Researcher: The target is a YopX protein domain-containing protein from unclassified Mesotoga: MPREKFGGRLIYWKTGPHSHTRNVPVVLFYESWDHVIGGHDEMYGREYEIMDVIDNPDKKAESWNPNANVYIKVNRTENLVISVVVDFEHEDFGYVKTAYGDDYYENDD

The starting nanobody, numbered sequentially along its chain: DVQLQESGGGLVQAGGSLRLSCAASGSIFSLYSMGWWRQAPGKEREFVARIYGRSLTELADSVKGRFTISIDSAENTLALQMNRLKPEDTAVYYCFAKGDRDYWGQGTQVTVSS

This is the structural model for those sequences.
């Protein structure tokens, strides 16, 4: 099956749309995936989990950049809070800008 | 590149209040979250509070109900309001920002006397 492209950039994964993703699909480009695992090695092997965070986040936050949202989900099995940054600069889709994990902390709220 | 500058630390009696501030400058729109961590003598640095952009906040269990984190979007200033302070809150408090990498302030000393 040929790889899907947008603007000459190869798409690794696509999910959505959802109301919480501004009613557009979200794409993960191959170069964005390379950036994520190069800078955040805890994300290696977690591309499906990153897309699951976008599809089914525990929380959504608006970034200081108005074009971006942060989607957050706790992985209690691995004591990890996964954050996925999605940029909506383009009106037809969002794209994963980065993703990272932090140590899980107890928070009932 | 981002620079963080803390202020507002000092000496306060137990039960008192302090407000810490952190001014962020540089490429602040590249940040994903900001927060406060603290380190007491002989202990590891521990999470206190975090804010994502302008709205979502998270607090450590040990400070819930006593501390409030907020941001002044007009001045790009992060604040930590600390109420009902206890001697065990004594630490150096560090402003922290998550972006393309981690950014740390220099720290500000908070000392709570009994």
């Amino acid at each position: 099956m040929p790889r899907e492209k947008f603007g000459g950039r190869l798409i690794y994964w696509k999910t959505g749309p959802h109301s919480h993703t501004r009613n557009v699909p979200v794409v993960l480009f191959y170069e964005s995936w390379d950036h994520v695992i190069g800078g955040h090695d805890e994300m290696y092997g977690r591309e499906y989990e990153i897309m699951d965070v976008i599809d089914n986040p525990d929380k959504k936050a608006e970034s200081w950049n108005p074009n971006a949202n942060v989607y957050i989900k706790v992985n209690r099995t691995e004591n990890l809070v996964i954050s996925v940054v999605v940029d909506f600069e383009h009106e037809d889709f969002g794209y994963v800008k980065t993703a990272y994990g932090d140590d899980y902390y107890e928070n009932d709220d | 590149d981002v620079q963080l500058q803390e202020s507002g630390g000092g000496l306060v009696q137990a039960g008192g209040s302090l407000r810490l501030s952190c001014a962020a400058s540089g490429s602040i729109f590249s940040l994903y979250s900001m927060g406060w961590w603290r380190q007491a003598p002989g202990k590891e640095r521990e999470f206190v509070a975090r804010i994502y952009g302008r709205s979502l906040t998270e607090l450590a269990d040990s400070v819930k109900g006593r501390f409030t984190i907020s941001i002044d979007s007009a001045e790009n200033t992060l604040a930590l309001q600390m109420n009902r302070l206890k001697p065990e809150d004594t630490a150096v408090y560090y402003c922290f920002a998550k972006g393309d990498r981690d950014y740390w302030g220099q720290g500000t000393q908070v000392t709570v006397s009994s």

Modeller: Every structure and binding outcome here is a computed prediction, not a measurement.

Researcher: The first trial combines L31K and S33Q in CDR1 with G53T in CDR2. Binder Leu31 rests on target Trp64, which Ser33 and Gly53 only graze. Is binding predicted to drop?

Modeller: Yes, it is predicted to drop. The variant has no reliable placement, and no single swap can be blamed. The starting design remains the parent sequence, our best so far.

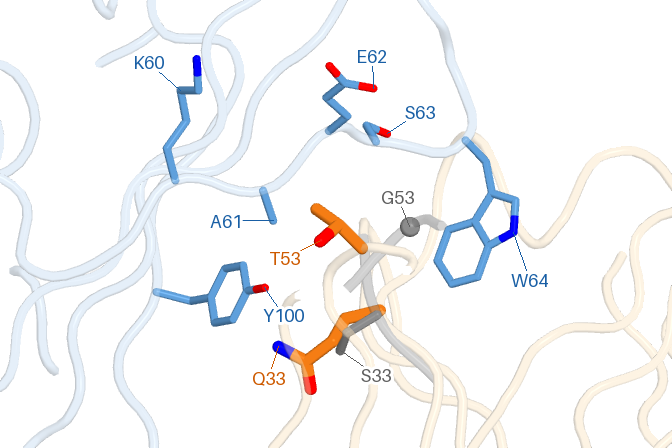
G53T and S33Q laid onto the earlier pose near target Trp64 and Tyr100, with old side chains gray, new ones orange and target residues blue. Dashes in these pictures mark polar contacts in a single prediction; the text follows the consensus of the predictions, so the two can differ.

Researcher: Binder Tyr52 in CDR2 lies against target Ala61 and Ile72. After Y52F, is binding more or less avid?

Modeller: Apparently neither, in the prediction, so Tyr52 stays. The phenylalanine meets target Ile72 and Val81, suggesting that this hydrophobic patch needs no hydroxyl. Elsewhere, binder Arg50 gains a hydrogen bond to the backbone of target Asp103, while binder Glu58 loses its salt bridge to target Lys59.

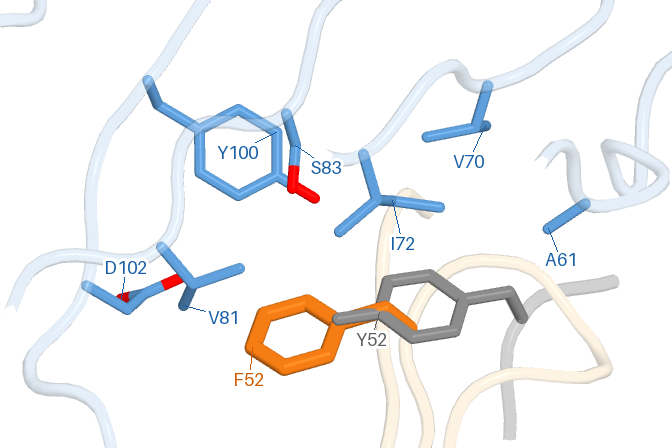
Y52F beside target Ala61, Ile72 and Val81.

Researcher: Binder Gly53 skims target Glu62, Ser63 and Trp64. How does G53F change affinity?

Modeller: It lowers the predicted affinity, and no convincing pose emerges. A ring probably cannot fit where CDR2 passes so close to the target.

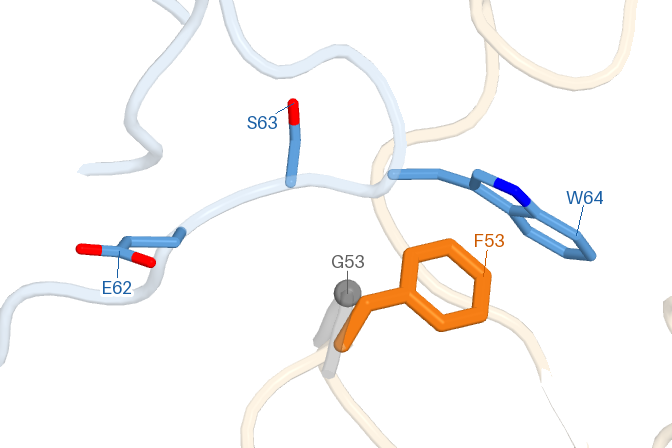
G53F beside target Glu62, Ser63 and Trp64.

Researcher: Is L31E, replacing a binder leucine that leans on target Trp64, an upgrade or a downgrade?

Modeller: A sideways move in the model, and it isn't kept. The pose shifts, and Glu31 hydrogen-bonds to target Asn65 and pairs with Lys97, though it also nears the like-charged Asp87. Binder Phe29 and Tyr32 lose packing, which may offset the gains.

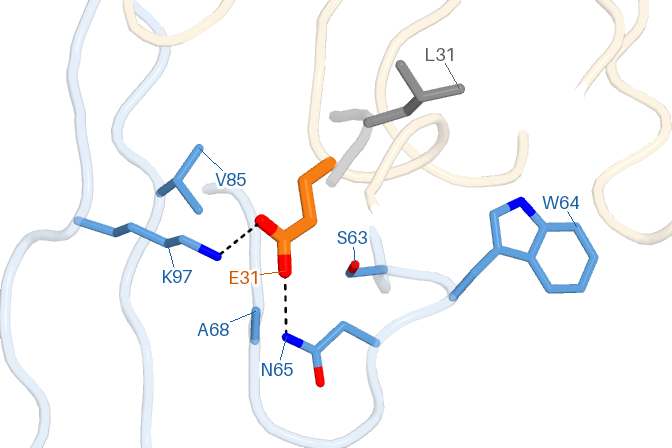
L31E near target Trp64, Asn65 and Lys97.

Researcher: Binder Phe29 in CDR1 touches target Trp64, and Tyr32 covers target Val85, Thr98 and Tyr100. Arg54 in CDR2 pairs with target Glu62 and hydrogen-bonds to the Ser63 backbone. Should F29Y, Y32Q and R54T together count as a downgrade?

Modeller: Yes, a predicted downgrade, with no dependable pose. Losing both an aromatic contact and a salt bridge could explain it, but their effects can't be separated.

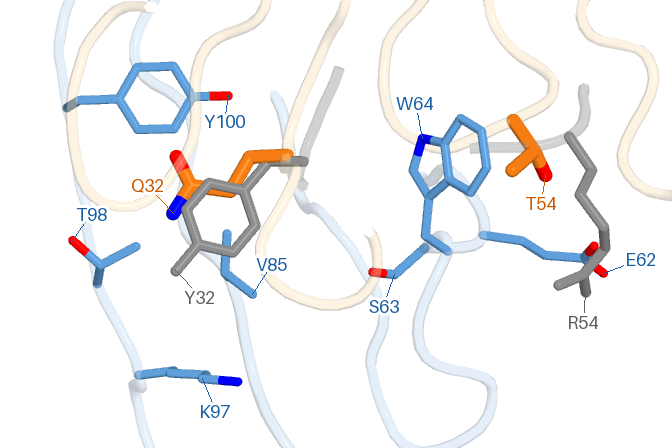
Y32Q and R54T near target Glu62, Val85 and Tyr100.

Researcher: Assume F29Y, R54E and E58R are introduced. Binder Phe29 meets target Trp64, while Arg54 and Glu58 in CDR2 pair with target Glu62 and Lys59. Does binding fall?

Modeller: Yes, it is predicted to fall, and the complex is uncertain. Both reversals would put like charges face to face, a plausible cause that this trial doesn't isolate.

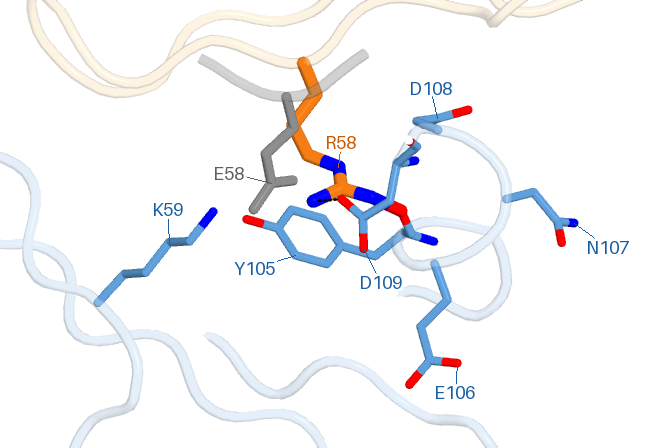
E58R near target Lys59, Tyr105 and Asn107.

Researcher: With L31P in place of the binder leucine against target Trp64, is binding tighter or looser?

Modeller: Looser, the prediction suggests, with no settled pose. Since glutamate is tolerated here, the likelier trouble is proline constraining the CDR1 backbone, rather than the loss of leucine.

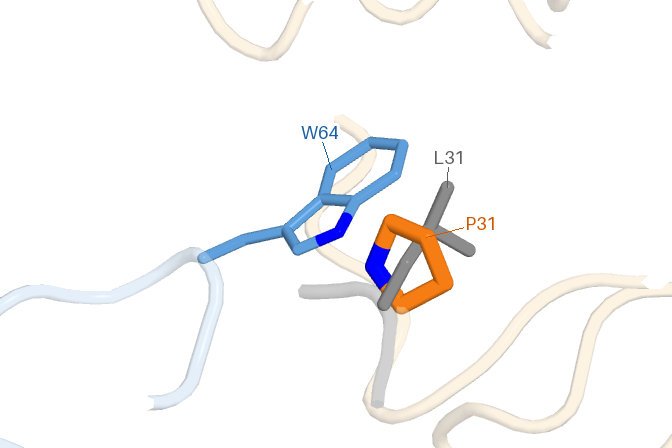
L31P beside target Trp64.

Researcher: What do F29S, R50N and R54K do to affinity? Binder Phe29 contacts target Trp64, Arg50 in CDR2 brushes target Asp102, and Arg54 holds target Glu62 and Ser63.

Modeller: They lower it in the model, leaving no credible placement. Lysine keeps the charge but offers fewer hydrogen bonds than arginine, though either of the other swaps could be responsible.

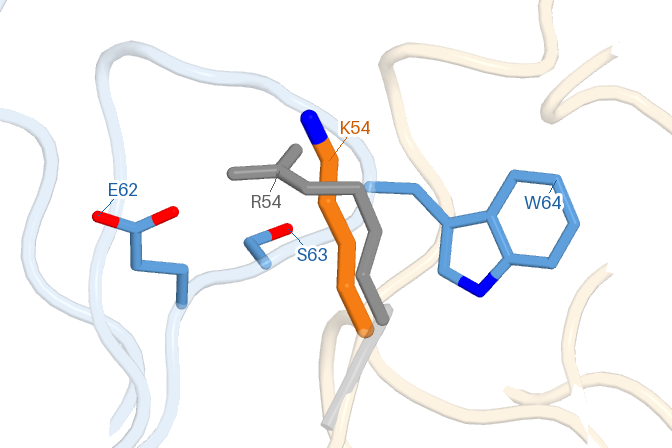
R54K beside target Glu62, Ser63 and Trp64.

Researcher: Binder Leu31 sits on target Trp64, Leu56 in CDR2 on target Lys59 and Ala61, and Glu58 pairs with that lysine. Is L31P with L56F and E58K an upgrade or a downgrade?

Modeller: A predicted downgrade, without a trustworthy pose. L31P already hurts alone, so this says little about the other two.

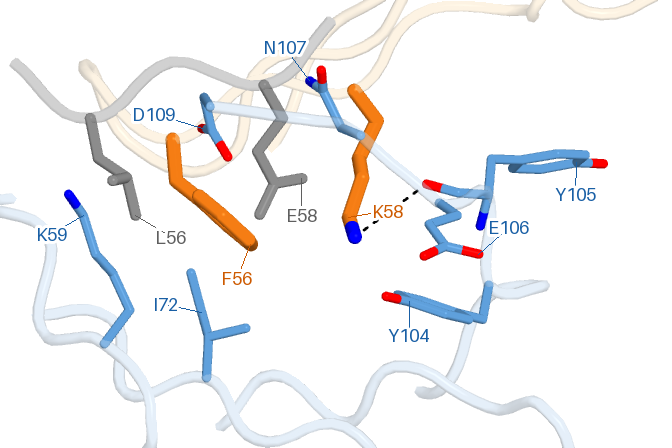
L56F and E58K near target Lys59, Ile72 and Tyr105.

Researcher: Would I28M, F29L and E58I be a step down? In CDR1, binder Ile28 grazes target Trp64 and Phe29 presses on it, while Glu58 pairs with target Lys59.

Modeller: Yes, a step down as computed, and the binder's position is unresolved. Isoleucine cannot form the salt bridge, but the CDR1 swaps may also contribute.

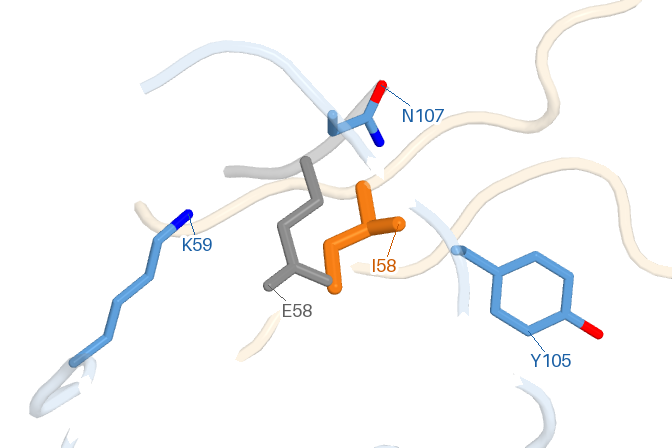
E58I near target Lys59, Tyr105 and Asn107.

Researcher: Suppose E58L alone replaces the binder's partner for target Lys59. Is binding predicted to weaken?

Modeller: Yes, it is predicted to weaken, with no firm pose. A hydrophobic side chain probably suits this charged spot poorly. The salt bridge may not be the whole story, since Y52F loses it without a net cost.

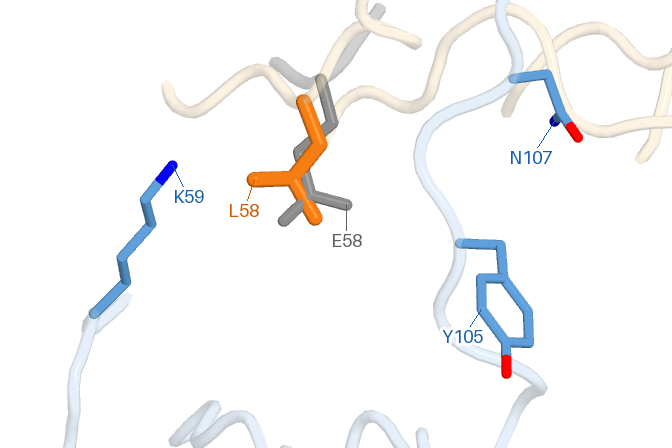
E58L near target Lys59, Tyr105 and Asn107.

Researcher: After F29Y, G53N and E58D, is binding more or less avid? Binder Phe29 and Gly53 lie by target Trp64, and Glu58 reaches target Lys59.

Modeller: Less avid, the model suggests, and the pose is unreliable. Asparagine may crowd position 53, or aspartate may be too short to reach the lysine.

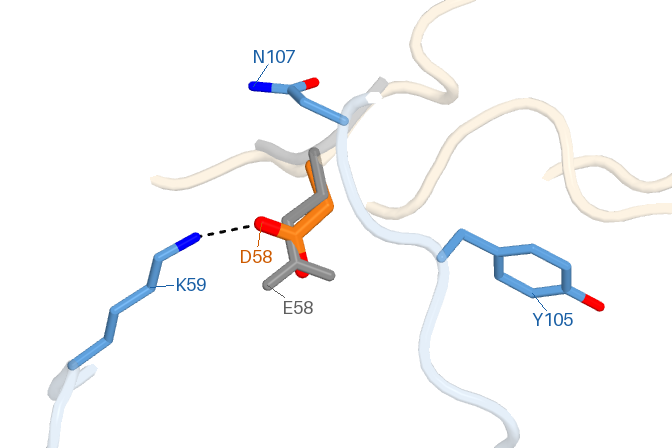
E58D near target Lys59, Tyr105 and Asn107.

Researcher: How do F29R, K98R and D102S change affinity? Binder Phe29 rests on target Trp64. In CDR3, Lys98 lies along target Tyr100 and pairs with target Asp102, while the binder's own Asp102 has no lasting contact.

Modeller: They raise the predicted affinity, and this becomes the parent sequence. Arg98 keeps both of lysine's contacts, Arg29 only brushes target Trp64 and Asn65, and Ser102 makes no stable contact. Binder Arg54 gains packing on Trp64. Arginine's flat, charged tip may suit the tyrosine and aspartate better, but the credit belongs to the set.

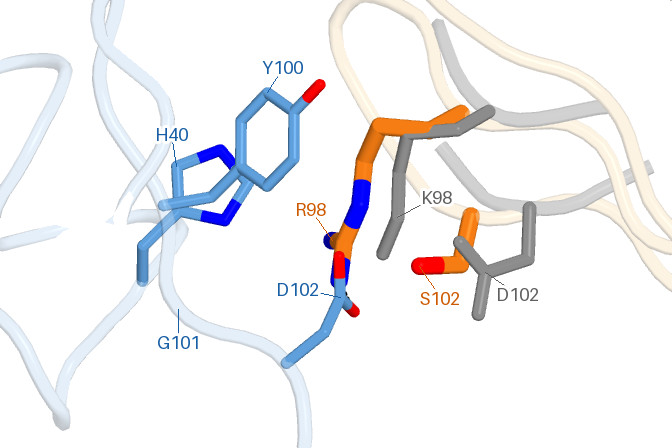
K98R and D102S near target His40, Tyr100 and Asp102.

Researcher: In this parent sequence, the backbone of binder Gly53 hydrogen-bonds to target Trp64. Is G53I an upgrade or a downgrade?

Modeller: A large predicted downgrade, with no convincing pose. As with phenylalanine, the bulk probably prevents the close approach that glycine allows.

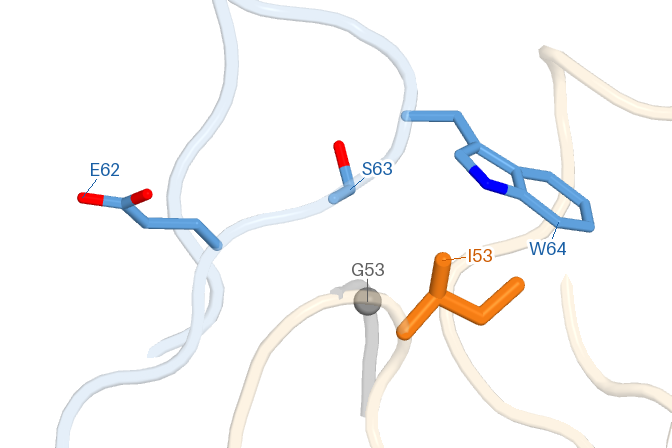
G53I beside target Glu62, Ser63 and Trp64.

Researcher: Binder Arg101 in CDR3 has no consistent target contact. Should R101G be considered a downgrade?

Modeller: No, essentially a lateral move in the prediction, and Arg101 stays. Glycine makes no regular contact either, so the side chain seems to contribute little. Elsewhere, binder Asp61 comes near the like-charged target Asp109.

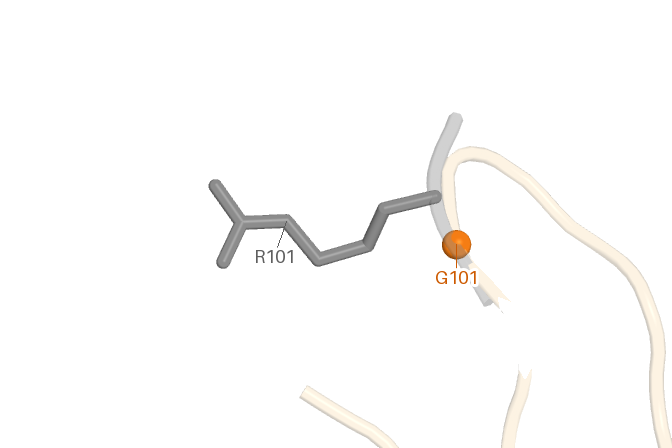
R101G, with no target residue close enough to be drawn.

Researcher: Assume S33T is introduced in CDR1, where binder Ser33 only grazes target Trp64 and Tyr100. Is binding predicted to drop?

Modeller: No, it is predicted to rise sharply, giving a new parent sequence. Thr33 both hydrogen-bonds to target Tyr100 and packs against it, probably because it keeps a hydroxyl while adding a methyl. Binder Tyr32 gains target Ser63 and Val70, and framework Trp37 gains target Asp103. Binder Ile28, Leu31 and Met34 lose their packing on target Trp64, so those contacts look dispensable here.

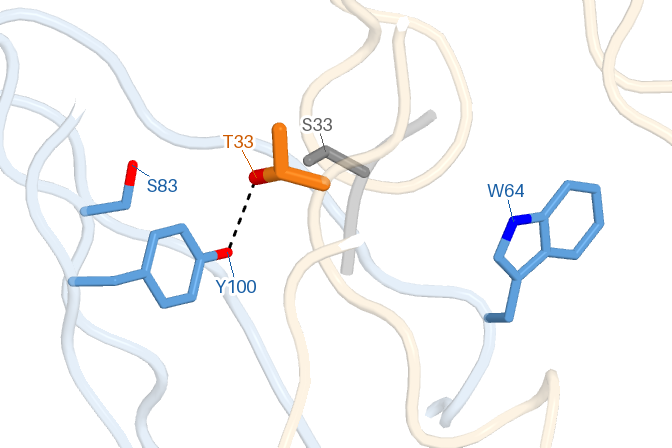
S33T among target Trp64, Ser83 and Tyr100.

Researcher: Binder Leu31 and CDR2's Leu59 have no persistent target contact in this design, while Arg101 lies on target Gly39. After L31V, L59V and R101F, is binding more or less avid?

Modeller: Less avid, as modelled, so the swaps are dropped. Val31 stays clear of the target, Val59 just brushes target Asn107, and Phe101 still lies on Gly39. These contacts don't explain the loss.

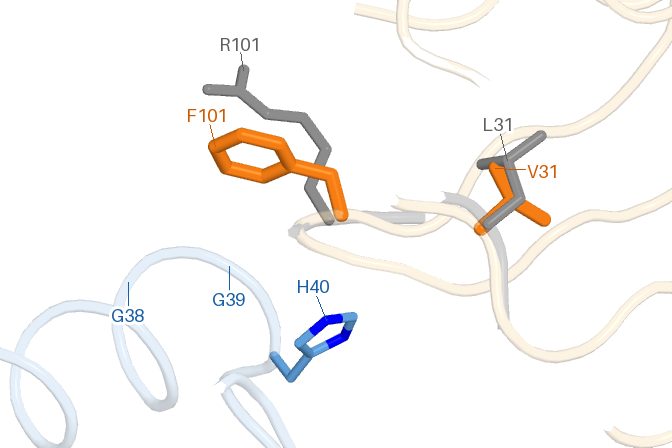
R101F and L31V, with target Gly38, Gly39 and His40.

Researcher: Which design is best overall?

Modeller: The one carrying F29R, S33T, K98R and D102S. It is predicted to bind far better than the start, with a confidently modelled interface: DVQLQESGGGLVQAGGSLRLSCAASGSIRSLYTMGWWRQAPGKEREFVARIYGRSLTELADSVKGRFTISIDSAENTLALQMNRLKPEDTAVYYCFARGDRSYWGQGTQVTVSS

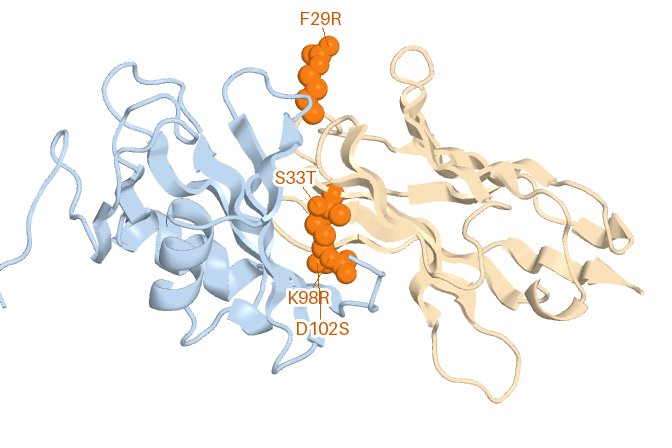
The final complex, with the target pale blue, the binder pale orange and side chains that differ from the start as orange spheres.

Researcher: What does this target want from a binder?

Modeller: The predictions favor enclosing target Tyr100 with threonine at binder position 33, the clearest single gain, and a positive side chain at 98 that also reaches target Asp102. The best design has aromatics at 32 and 52 on the target's hydrophobic strand residues, and Leu56 against target Lys59 and Ala61. Binder Arg54 pairs with target Glu62 and joins framework Ile71 and Ser73 around target Trp64. Binder Trp37, Phe47 and Arg50 engage the target's Asp103 to Tyr105 stretch, while the CDR3 backbone hydrogen-bonds to target His40.

The predictions also favor keeping glycine at binder position 53 and glutamate at 58. They argue against bulk at 53, proline at 31 and leucine at 58, and, less certainly, against reversing the charges at 54 and 58.